# Reading the interface between a nanobody and TusB

The starting design is a nanobody of 117 residues, modelled against one face of TusB, a protein from Enterobacterales.

Target sequence: MLHTLRHSPFQCDFSALLRMLGPDDDLLMLEDGVIAALSATESLRALQASGAALFALGDDLVARGLSRYIPVEIRLVDYNGFVALAVKNPQQMVW

Starting nanobody: QVQLVESGGGLVQPGGSLRLSCAASRSFSRKTIIGWYRQAPGKERESVASHSDIGAPRYADSVKGRFTISRDNAKNTVYLQMNSLKPEDTAVYYCTTSYFSSIDESWGQGTQVTVSS

This is the structural model for those sequences.
């Protein structure tokens, strides 16, 4: 399943997202959701523990000045990469 | 399809240095993401370093301050400078490329790095 996180973990039901994420899932962080990927945060540690593949939209990181605070494990994509994730996953959930 | 060939691995004493090279069969673009992964025997493959055009290089915590990723676009080559090597750095090192526009990755065949006294 593809999960898209558009809101900061402080502005959505992040615990519900964490309960649904598993090793077969992809998570794309975009818009304010890229805040969940910041190094040395509890949100990042929890996401990494889920076993899901973690992606972030590069343009949203650049726009927020966050590119240097994202750990090496987070895959970066553009909007075409987002389309590739959507094609891969028959079901999607928005957060 | 990009072909990647790693070189520069070998046996080195603790505290030593190695420079890994990765030659690509095609030119890198602004959308190219270059990476290094490593896999030690009996362990899962892990990200070591990543380089793209949208920011500073990113590193695993275990190698920060010791390893430096760089690229030479004129030579279609990626480098990993590894300093202050430890026995824990012993692994097969793989060069990778991907693109912002895709989720697929291209991988080299790997080069062995052994750090032993």
């Amino acid at each position: 399943m593809l999960h898209t996180l558009r809101h900061s973990p402080f502005q959505c039901d992040f615990s519900a997202l964490l309960r649904m994420l598993g090793p077969d899932d992809d998570l794309l962080m975009l818009e304010d959701g890229v805040i969940a990927a910041l190094s040395a945060t509890e949100s990042l540690r929890a996401l990494q523990a889920s076993g899901a593949a973690l992606f972030a939209l590069g343009d949203d990181l650049v726009a927020r000045g966050l590119s240097r605070y994202i750990p090496v494990e987070i895959r970066l994509v553009d909007y075409n990469g987002f389309v590739a994730l959507a094609v891969k996953n028959p079901q999607q959930m928005v957060w | 399809q990009v072909q990647l060939v790693e070189s520069g691995g070998g046996l080195v004493q603790p505290g030593g240095s190695l420079r890994l090279s990765c030659a690509a069969s095609r030119s890198f673009s602004r959308k190219t993401i270059i990476g290094w992964y490593r896999q030690a025997p009996g362990k899962e493959r892990e990200s070591v370093a990543s380089h793209s055009d949208i920011g500073a290089p990113r590193y695993a915590d275990s190698v920060k301050g010791r390893f430096t990723i760089s690229r030479d676009n004129a030579k279609n080559t990626v480098y990993l400078q590894m300093n202050s090597l430890k026995p824990e750095d012993t692994a097969v090192y793989y060069c990778t490329t991907s693109y912002f526009s895709s989720i697929d990755e291209s991988w080299g065949q790997g080069t062995q790095v052994t750090v032993s006294s």

Residues are numbered sequentially along each chain, not by an antibody scheme. Every structure and every effect on binding here comes from computation, not experiment.

The nanobody sits across the target's Arg75–Val77 strand. Its CDR3 residue Phe100 pairs backbone to backbone with target Asp78, while Ile103 rests against target Phe55 and the helix bearing Ala84, Leu85 and Lys88. From CDR2, Ile54 and Arg58 close around target Leu76, as does Ile33 from CDR1. Binder Lys31 and Glu105 form salt bridges with target Asp78 and Arg75, and framework Ser47 meets target Val72.

## The loops around the target strand

What happens to predicted affinity when CDR3 takes serine 98 to lysine, phenylalanine 100 to histidine, serine 102 to glycine and aspartate 104 to tryptophan? Phe100 lies along target Leu76, Val77 and Asp78, and the others graze target Arg75. Predicted affinity falls sharply. The mutant cannot be placed reliably, and no one mutation can be blamed.

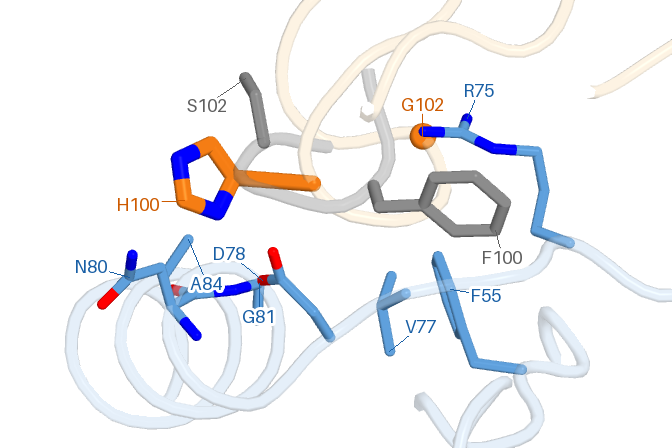
Phenylalanine 100 to histidine and serine 102 to glycine, overlaid on the earlier pose near target Arg75, Val77 and Asp78, with old side chains gray, new ones orange and target residues blue. In every panel, a dashed line is a polar contact in that particular model; only those that persist from model to model count as bonds in the text.

Is the fit improved by isoleucine 33 to valine, serine 50 to valine, isoleucine 54 to glutamate and serine 102 to asparagine? Both isoleucines touch target Leu76, and Ile54 also meets Gly58 and Val62; the serines make only glancing contact. No, predicted binding is far worse, with no trustworthy pose. A charge on that nonpolar patch may be costly, but the mutations are not separated.

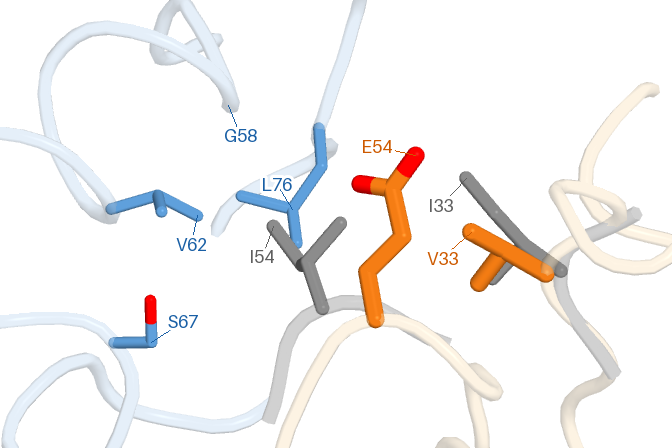
Isoleucine 54 to glutamate and isoleucine 33 to valine, overlaid on the earlier pose near target Gly58, Val62 and Leu76.

Is it true that isoleucine 33 to valine alone, trimming one carbon beside target Leu76, leaves binding unaffected? No, binding is predicted to drop, and the pose is again uncertain. Valine may be too short to reach the strand.

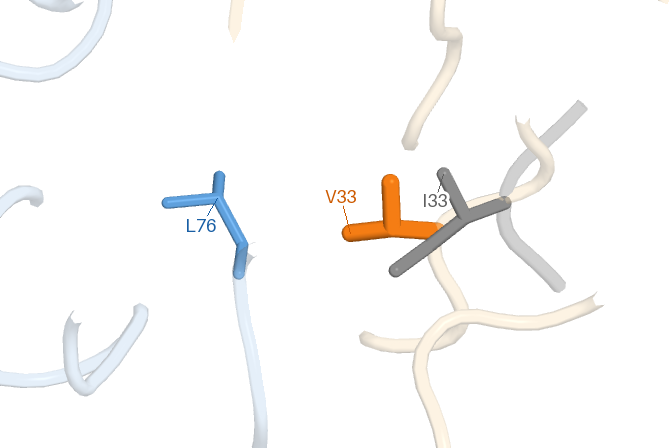
Isoleucine 33 to valine beside target Leu76.

Should we prioritize a mutant with serine 50 to phenylalanine, isoleucine 54 to leucine, serine 101 to lysine and serine 102 to histidine? Ile54 covers target Val62 and Leu76, while Ser50 skims target Val72 and the other serines skim Gly81. No, predicted binding falls steeply, and no dependable pose emerges. Crowding from the enlarged serine positions is one possible cause.

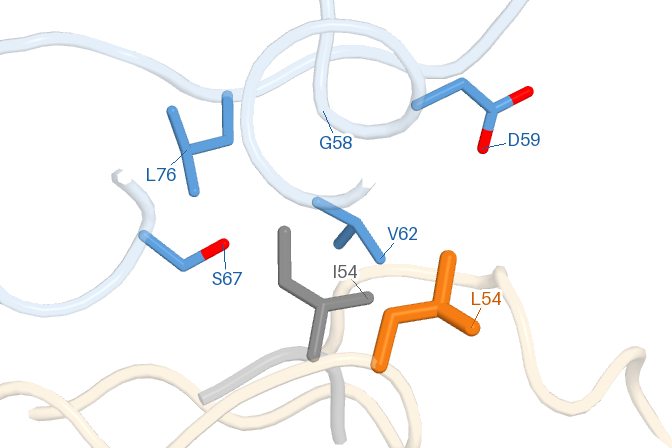
Isoleucine 54 to leucine near target Gly58, Val62 and Leu76.

Could someone say whether arginine 58 to threonine is favourable? This CDR2 arginine hydrogen-bonds to the backbone of target Pro71 and Ile74 and lies against Val72 and Leu76. The prediction is strongly unfavourable, and the mutant has no settled placement. Threonine probably lacks the length and the hydrogen-bond donors to bridge those backbone groups.

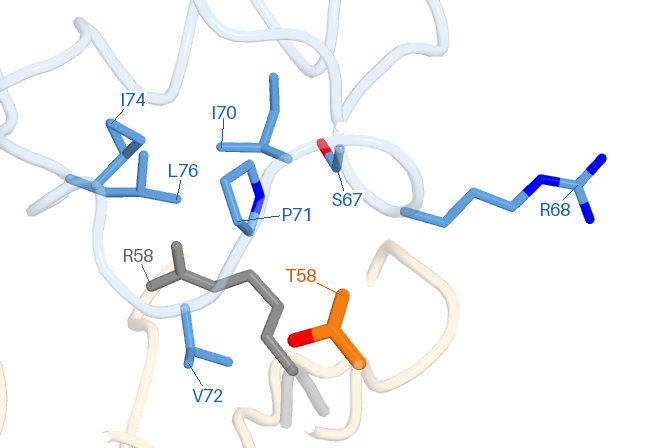
Arginine 58 to threonine near target Pro71, Val72, Ile74 and Leu76.

What does serine 102 to tyrosine do to affinity? This CDR3 serine only brushes target Arg75, Val77 and Gly81. Predicted affinity falls, and the pose becomes unreliable. Light contact need not mean spare room, and the ring may not fit between strand and helix.

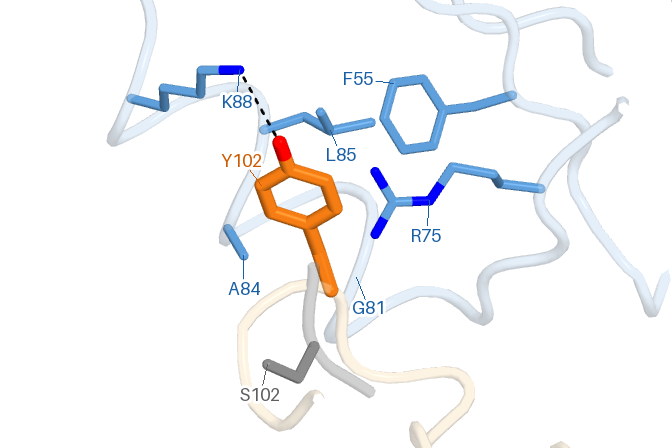
Serine 102 to tyrosine near target Phe55, Arg75, Gly81 and Ala84.

Does isoleucine 33 to glutamine, replacing a nonpolar contact with target Leu76, improve complementarity? Yes, predicted binding improves, and this mutant becomes the running best. Gln33 hydrogen-bonds to the backbone of Leu76. Its longer, polar side chain apparently reaches a partner that neither isoleucine nor valine can satisfy.

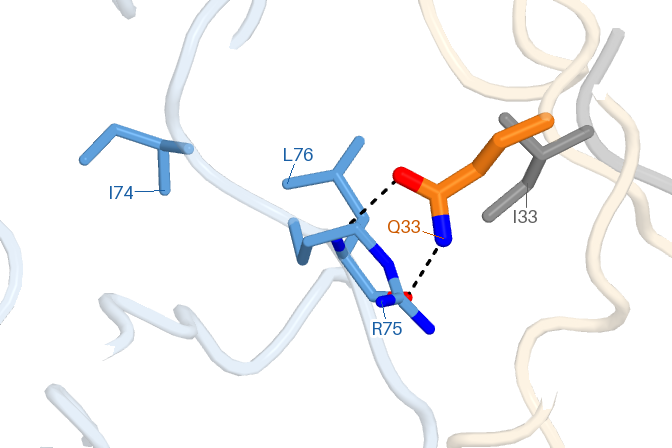
Isoleucine 33 to glutamine beside target Ile74, Arg75 and Leu76.

## CDR3 and the neighbouring CDR2 edge

Would aspartate 104 to proline leave binding untouched, given that Asp104 only grazes target Arg75? No, predicted binding drops heavily, with no credible pose. Proline restricts the backbone and removes its amide hydrogen, which may distort the loop between Ile103 and Glu105.

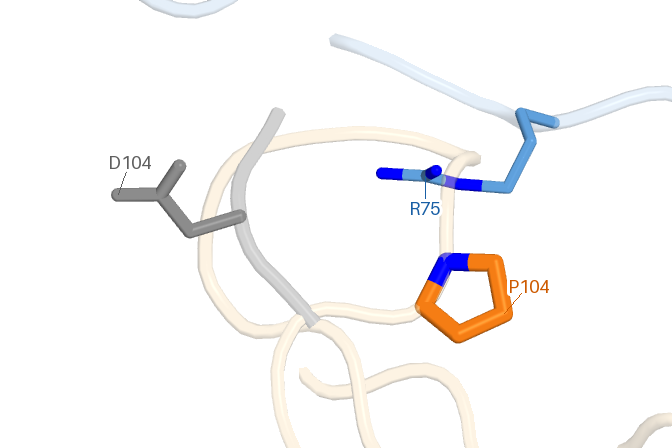
Aspartate 104 to proline, overlaid on the earlier pose near target Arg75.

Is phenylalanine 100 to methionine worth making first? The ring lies against target Leu76, Val77 and Asp78. No, predicted binding falls. Met100 keeps those neighbours and the backbone hydrogen bond, and binder Lys31 even regains its salt bridge to target Asp78. The contacts do not explain the loss, though a flexible chain may cover the surface less well.

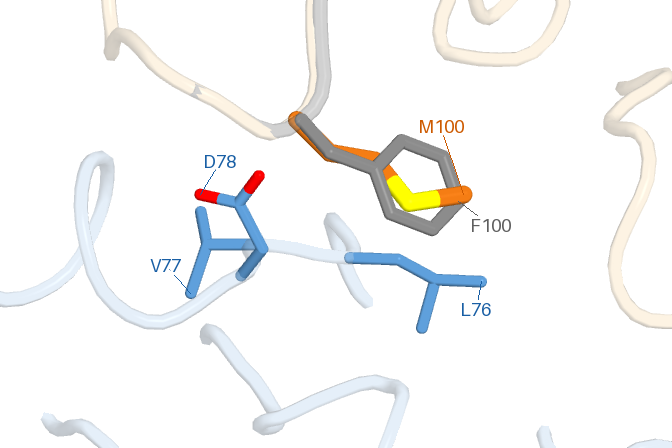
Phenylalanine 100 to methionine against target Leu76, Val77 and Asp78.

Might phenylalanine 100 to tryptophan be favourable on that same stretch of target? Yes, it is predicted to be, and it becomes the running best. Trp100 keeps the old contacts and extends to target Gly58, suggesting that the broader ring fills more of the surface. Binder Lys31 now pairs with target Asp59 and binder Ala56 meets target Arg68, while Ile54 loses its hold on target Ser67 and Leu76.

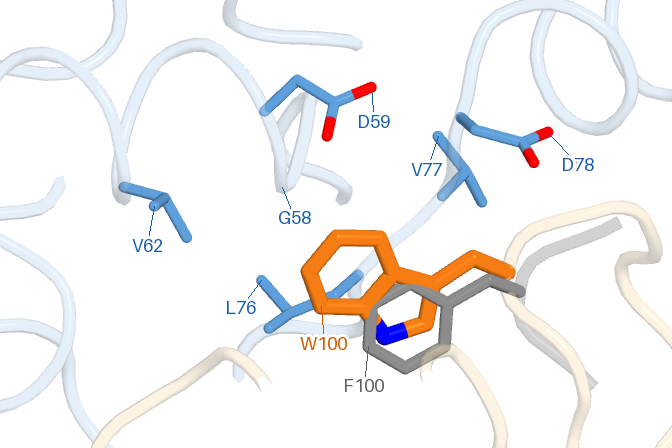
Phenylalanine 100 to tryptophan near target Gly58, Leu76, Val77 and Asp78.

How does affinity respond to tryptophan 100 to isoleucine, replacing the ring that spans target Gly58 to Asp78? Predicted affinity falls. Ile100 keeps the strand contacts and backbone bond but misses Gly58, which binder Ile54 now touches. Lys31 returns to target Asp78, and Ala56 leaves target Arg68. Reduced coverage is the likely cost.

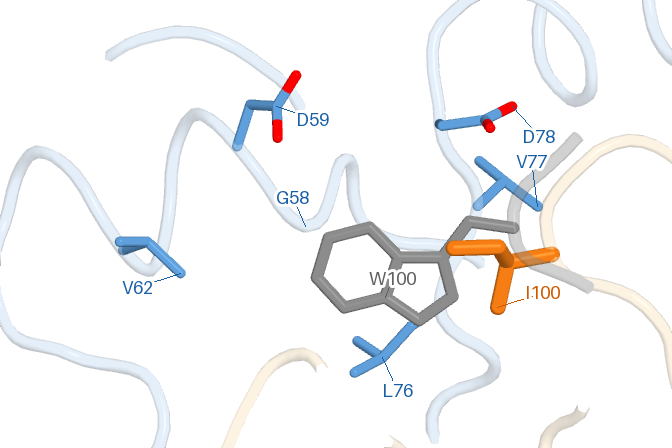
Tryptophan 100 to isoleucine near target Gly58, Leu76, Val77 and Asp78.

Does isoleucine 54 to lysine make a better match? In the running best, Ile54 only just reaches target Val62. No, predicted binding worsens greatly, although Lys54 forms a salt bridge with target Asp59. It may compete with binder Lys31 for that aspartate, or pay too much for shedding water near nonpolar Val62.

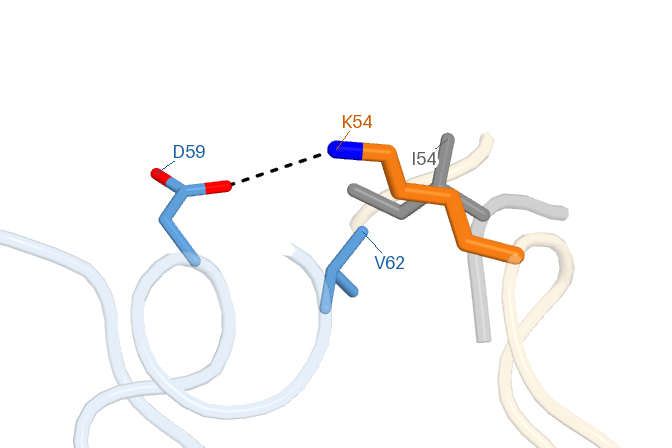
Isoleucine 54 to lysine near target Asp59 and Val62.

Is binding indifferent to glycine 55 to tyrosine, serine 98 to phenylalanine, tyrosine 99 to asparagine and tryptophan 100 to isoleucine together? Gly55 skims target Ser67, Ser98 and Tyr99 have no stable contact, and Trp100 covers target Gly58 and the strand. No, predicted binding rises, and all four carry forward into the running best.

Tyr55 settles on target Gly58, Val62 and Leu76, and Phe98 on target Phe55, Arg75 and Val77. Asn99 stays clear, Ile100 keeps the backbone pairing, and binder Ser101 gains a hydrogen bond to target Asp78. Ile100 alone was a loss, so its companions evidently compensate, perhaps with Tyr55 taking over the surface tryptophan covered. None can be credited individually.

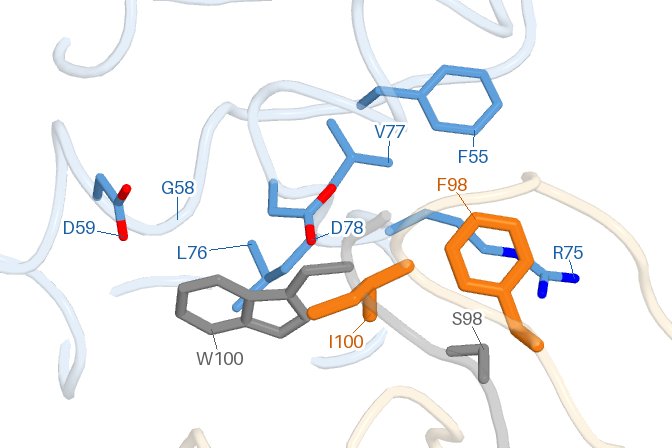
Tryptophan 100 to isoleucine and serine 98 to phenylalanine near target Phe55, Arg75, Leu76 and Val77.

## The flanks of the strand and the rim

Should we favour phenylalanine 98 to tryptophan, where the ring meets target Phe55, Arg75 and Val77? There is no particular reason to: predicted binding is about the same, and Phe98 stays. Trp98 gains a hydrogen bond to the backbone of target Leu76, but binder Gln33 loses its own and the Val77 contact goes. The changes seem to cancel.

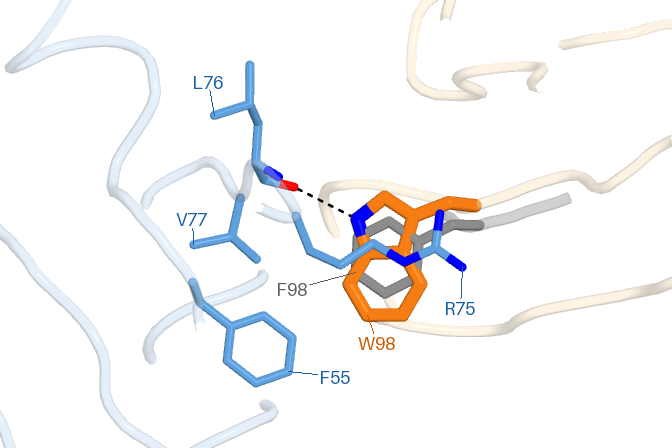
Phenylalanine 98 to tryptophan near target Phe55, Arg75, Leu76 and Val77.

Would anyone call alanine 56 to proline favourable, at a CDR2 position now without lasting target contact? It is predicted to be neutral and is not kept. Pro56 touches target Ser67 and Arg68, but these rim contacts apparently add little.

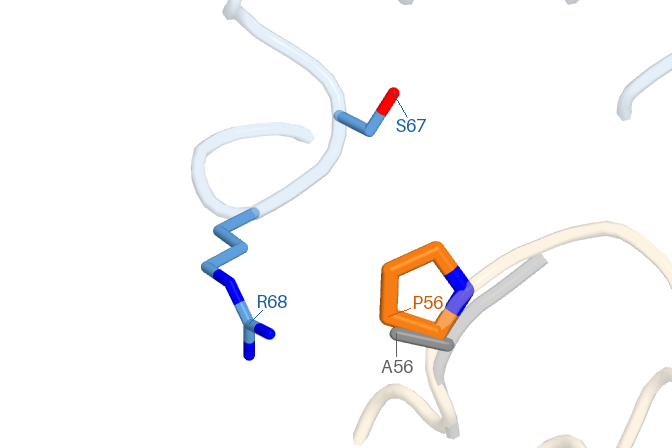
Alanine 56 to proline near target Ser67 and Arg68.

What becomes of affinity with tyrosine 59 to phenylalanine, phenylalanine 98 to tyrosine, serine 101 to threonine and serine 102 to leucine? Tyr59 and Ser102 graze target Val72 and Ala84 respectively, Phe98 covers target Phe55, Arg75 and Val77, and Ser101 bonds to target Asp78 and Gly81. Predicted affinity falls sharply. Tyr98 retains only Arg75, Leu102 finds no stable partner, and Gln33 loses its hydrogen bond. The thinner packing at 98 may contribute, but it is not isolated.

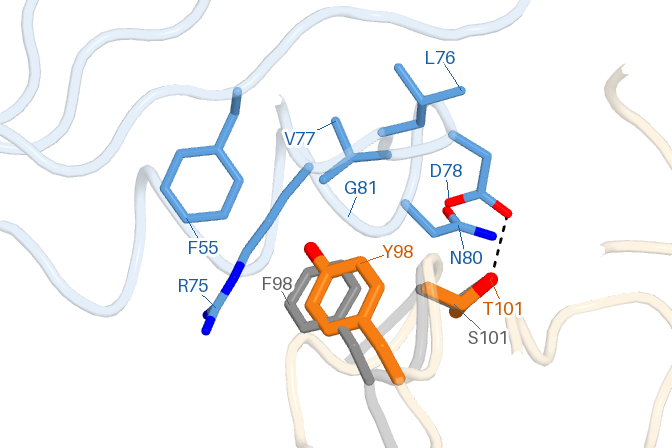
Phenylalanine 98 to tyrosine and serine 101 to threonine near target Phe55, Arg75, Asp78 and Gly81.

Does tyrosine 59 to phenylalanine alone improve the light contact with target Val72? No, predicted binding is essentially unchanged, and Tyr59 stays. Phe59 grazes Val72 just as before, so the hydroxyl seems unimportant. Gln33 again loses its bond, at no evident cost.

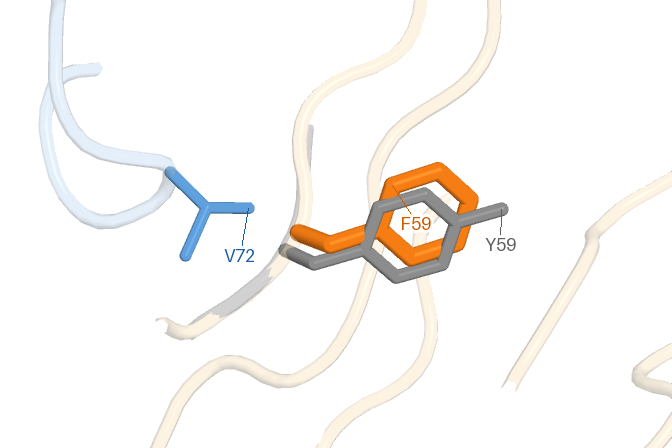
Tyrosine 59 to phenylalanine beside target Val72.

Is it true that serine 52 to valine, at a CDR2 position lacking steady target contact, leaves binding unaffected? Yes, the prediction hardly moves, and the mutation is not kept. Val52 also stays clear. Binder Tyr55 gains a bond to the backbone of target Asp59 and Ile103 touches target Lys88, perhaps offsetting another loss of the Gln33 bond.

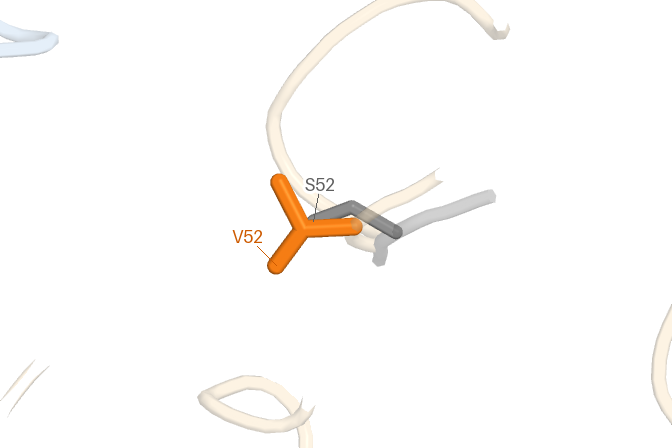
Serine 52 to valine, with no target residue close enough to be drawn.

Does serine 101 to threonine on its own deserve priority? Ser101 hydrogen-bonds to target Asp78 and pairs backbones with Gly81. No, predicted binding falls. Thr101 keeps both bonds and adds contact with target Asn80, so the contacts offer no explanation; the extra methyl may strain the loop.

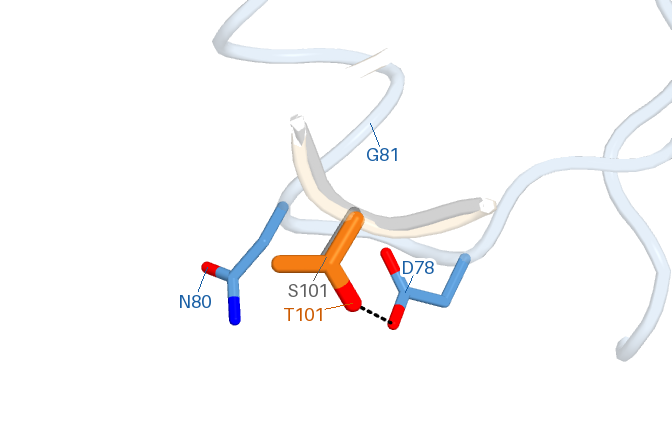
Serine 101 to threonine near target Asp78, Asn80 and Gly81.

## The whole interface

The best design carries Gln33, Tyr55, Phe98, Asn99 and Ile100. It is predicted to bind far better than the start, with a confidently modelled interface.

Final nanobody: QVQLVESGGGLVQPGGSLRLSCAASRSFSRKTQIGWYRQAPGKERESVASHSDIYAPRYADSVKGRFTISRDNAKNTVYLQMNSLKPEDTAVYYCTTFNISSIDESWGQGTQVTVSS

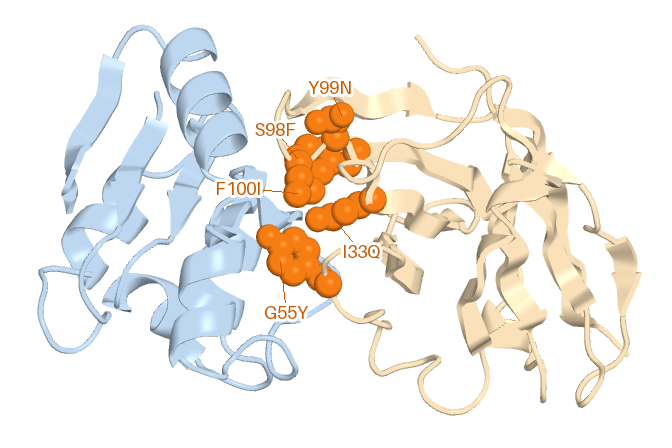
The final complex, with the target pale blue, the binder pale orange and side chains that differ from the start as orange spheres.

The predictions favour a binder that grips the target's Arg75–Asp78 stretch and covers the nonpolar surface on both sides. Binder position 100 needs a hydrophobic side chain and its backbone pairing with target Asp78. Tryptophan does best among single mutations there, while isoleucine serves in the company of Tyr55, over target Gly58, Val62 and Leu76, and Phe98, over target Phe55 and Val77. Tryptophan does about as well at 98.

Around this core, the models favour a long Arg58 reaching the target backbone, Ser101 bonding to target Asp78, and glutamine at 33, although its hydrogen bond seems dispensable in later mutants. Binder Ile103 against the helix and the salt bridges from Lys31 and Glu105 complete the interface, though none was mutated. Positions 52, 56 and 59 tolerate the changes tried. The predictions argue against shortening 33 or 58, lysine at 54, enlarging 101 or 102, and proline at 104.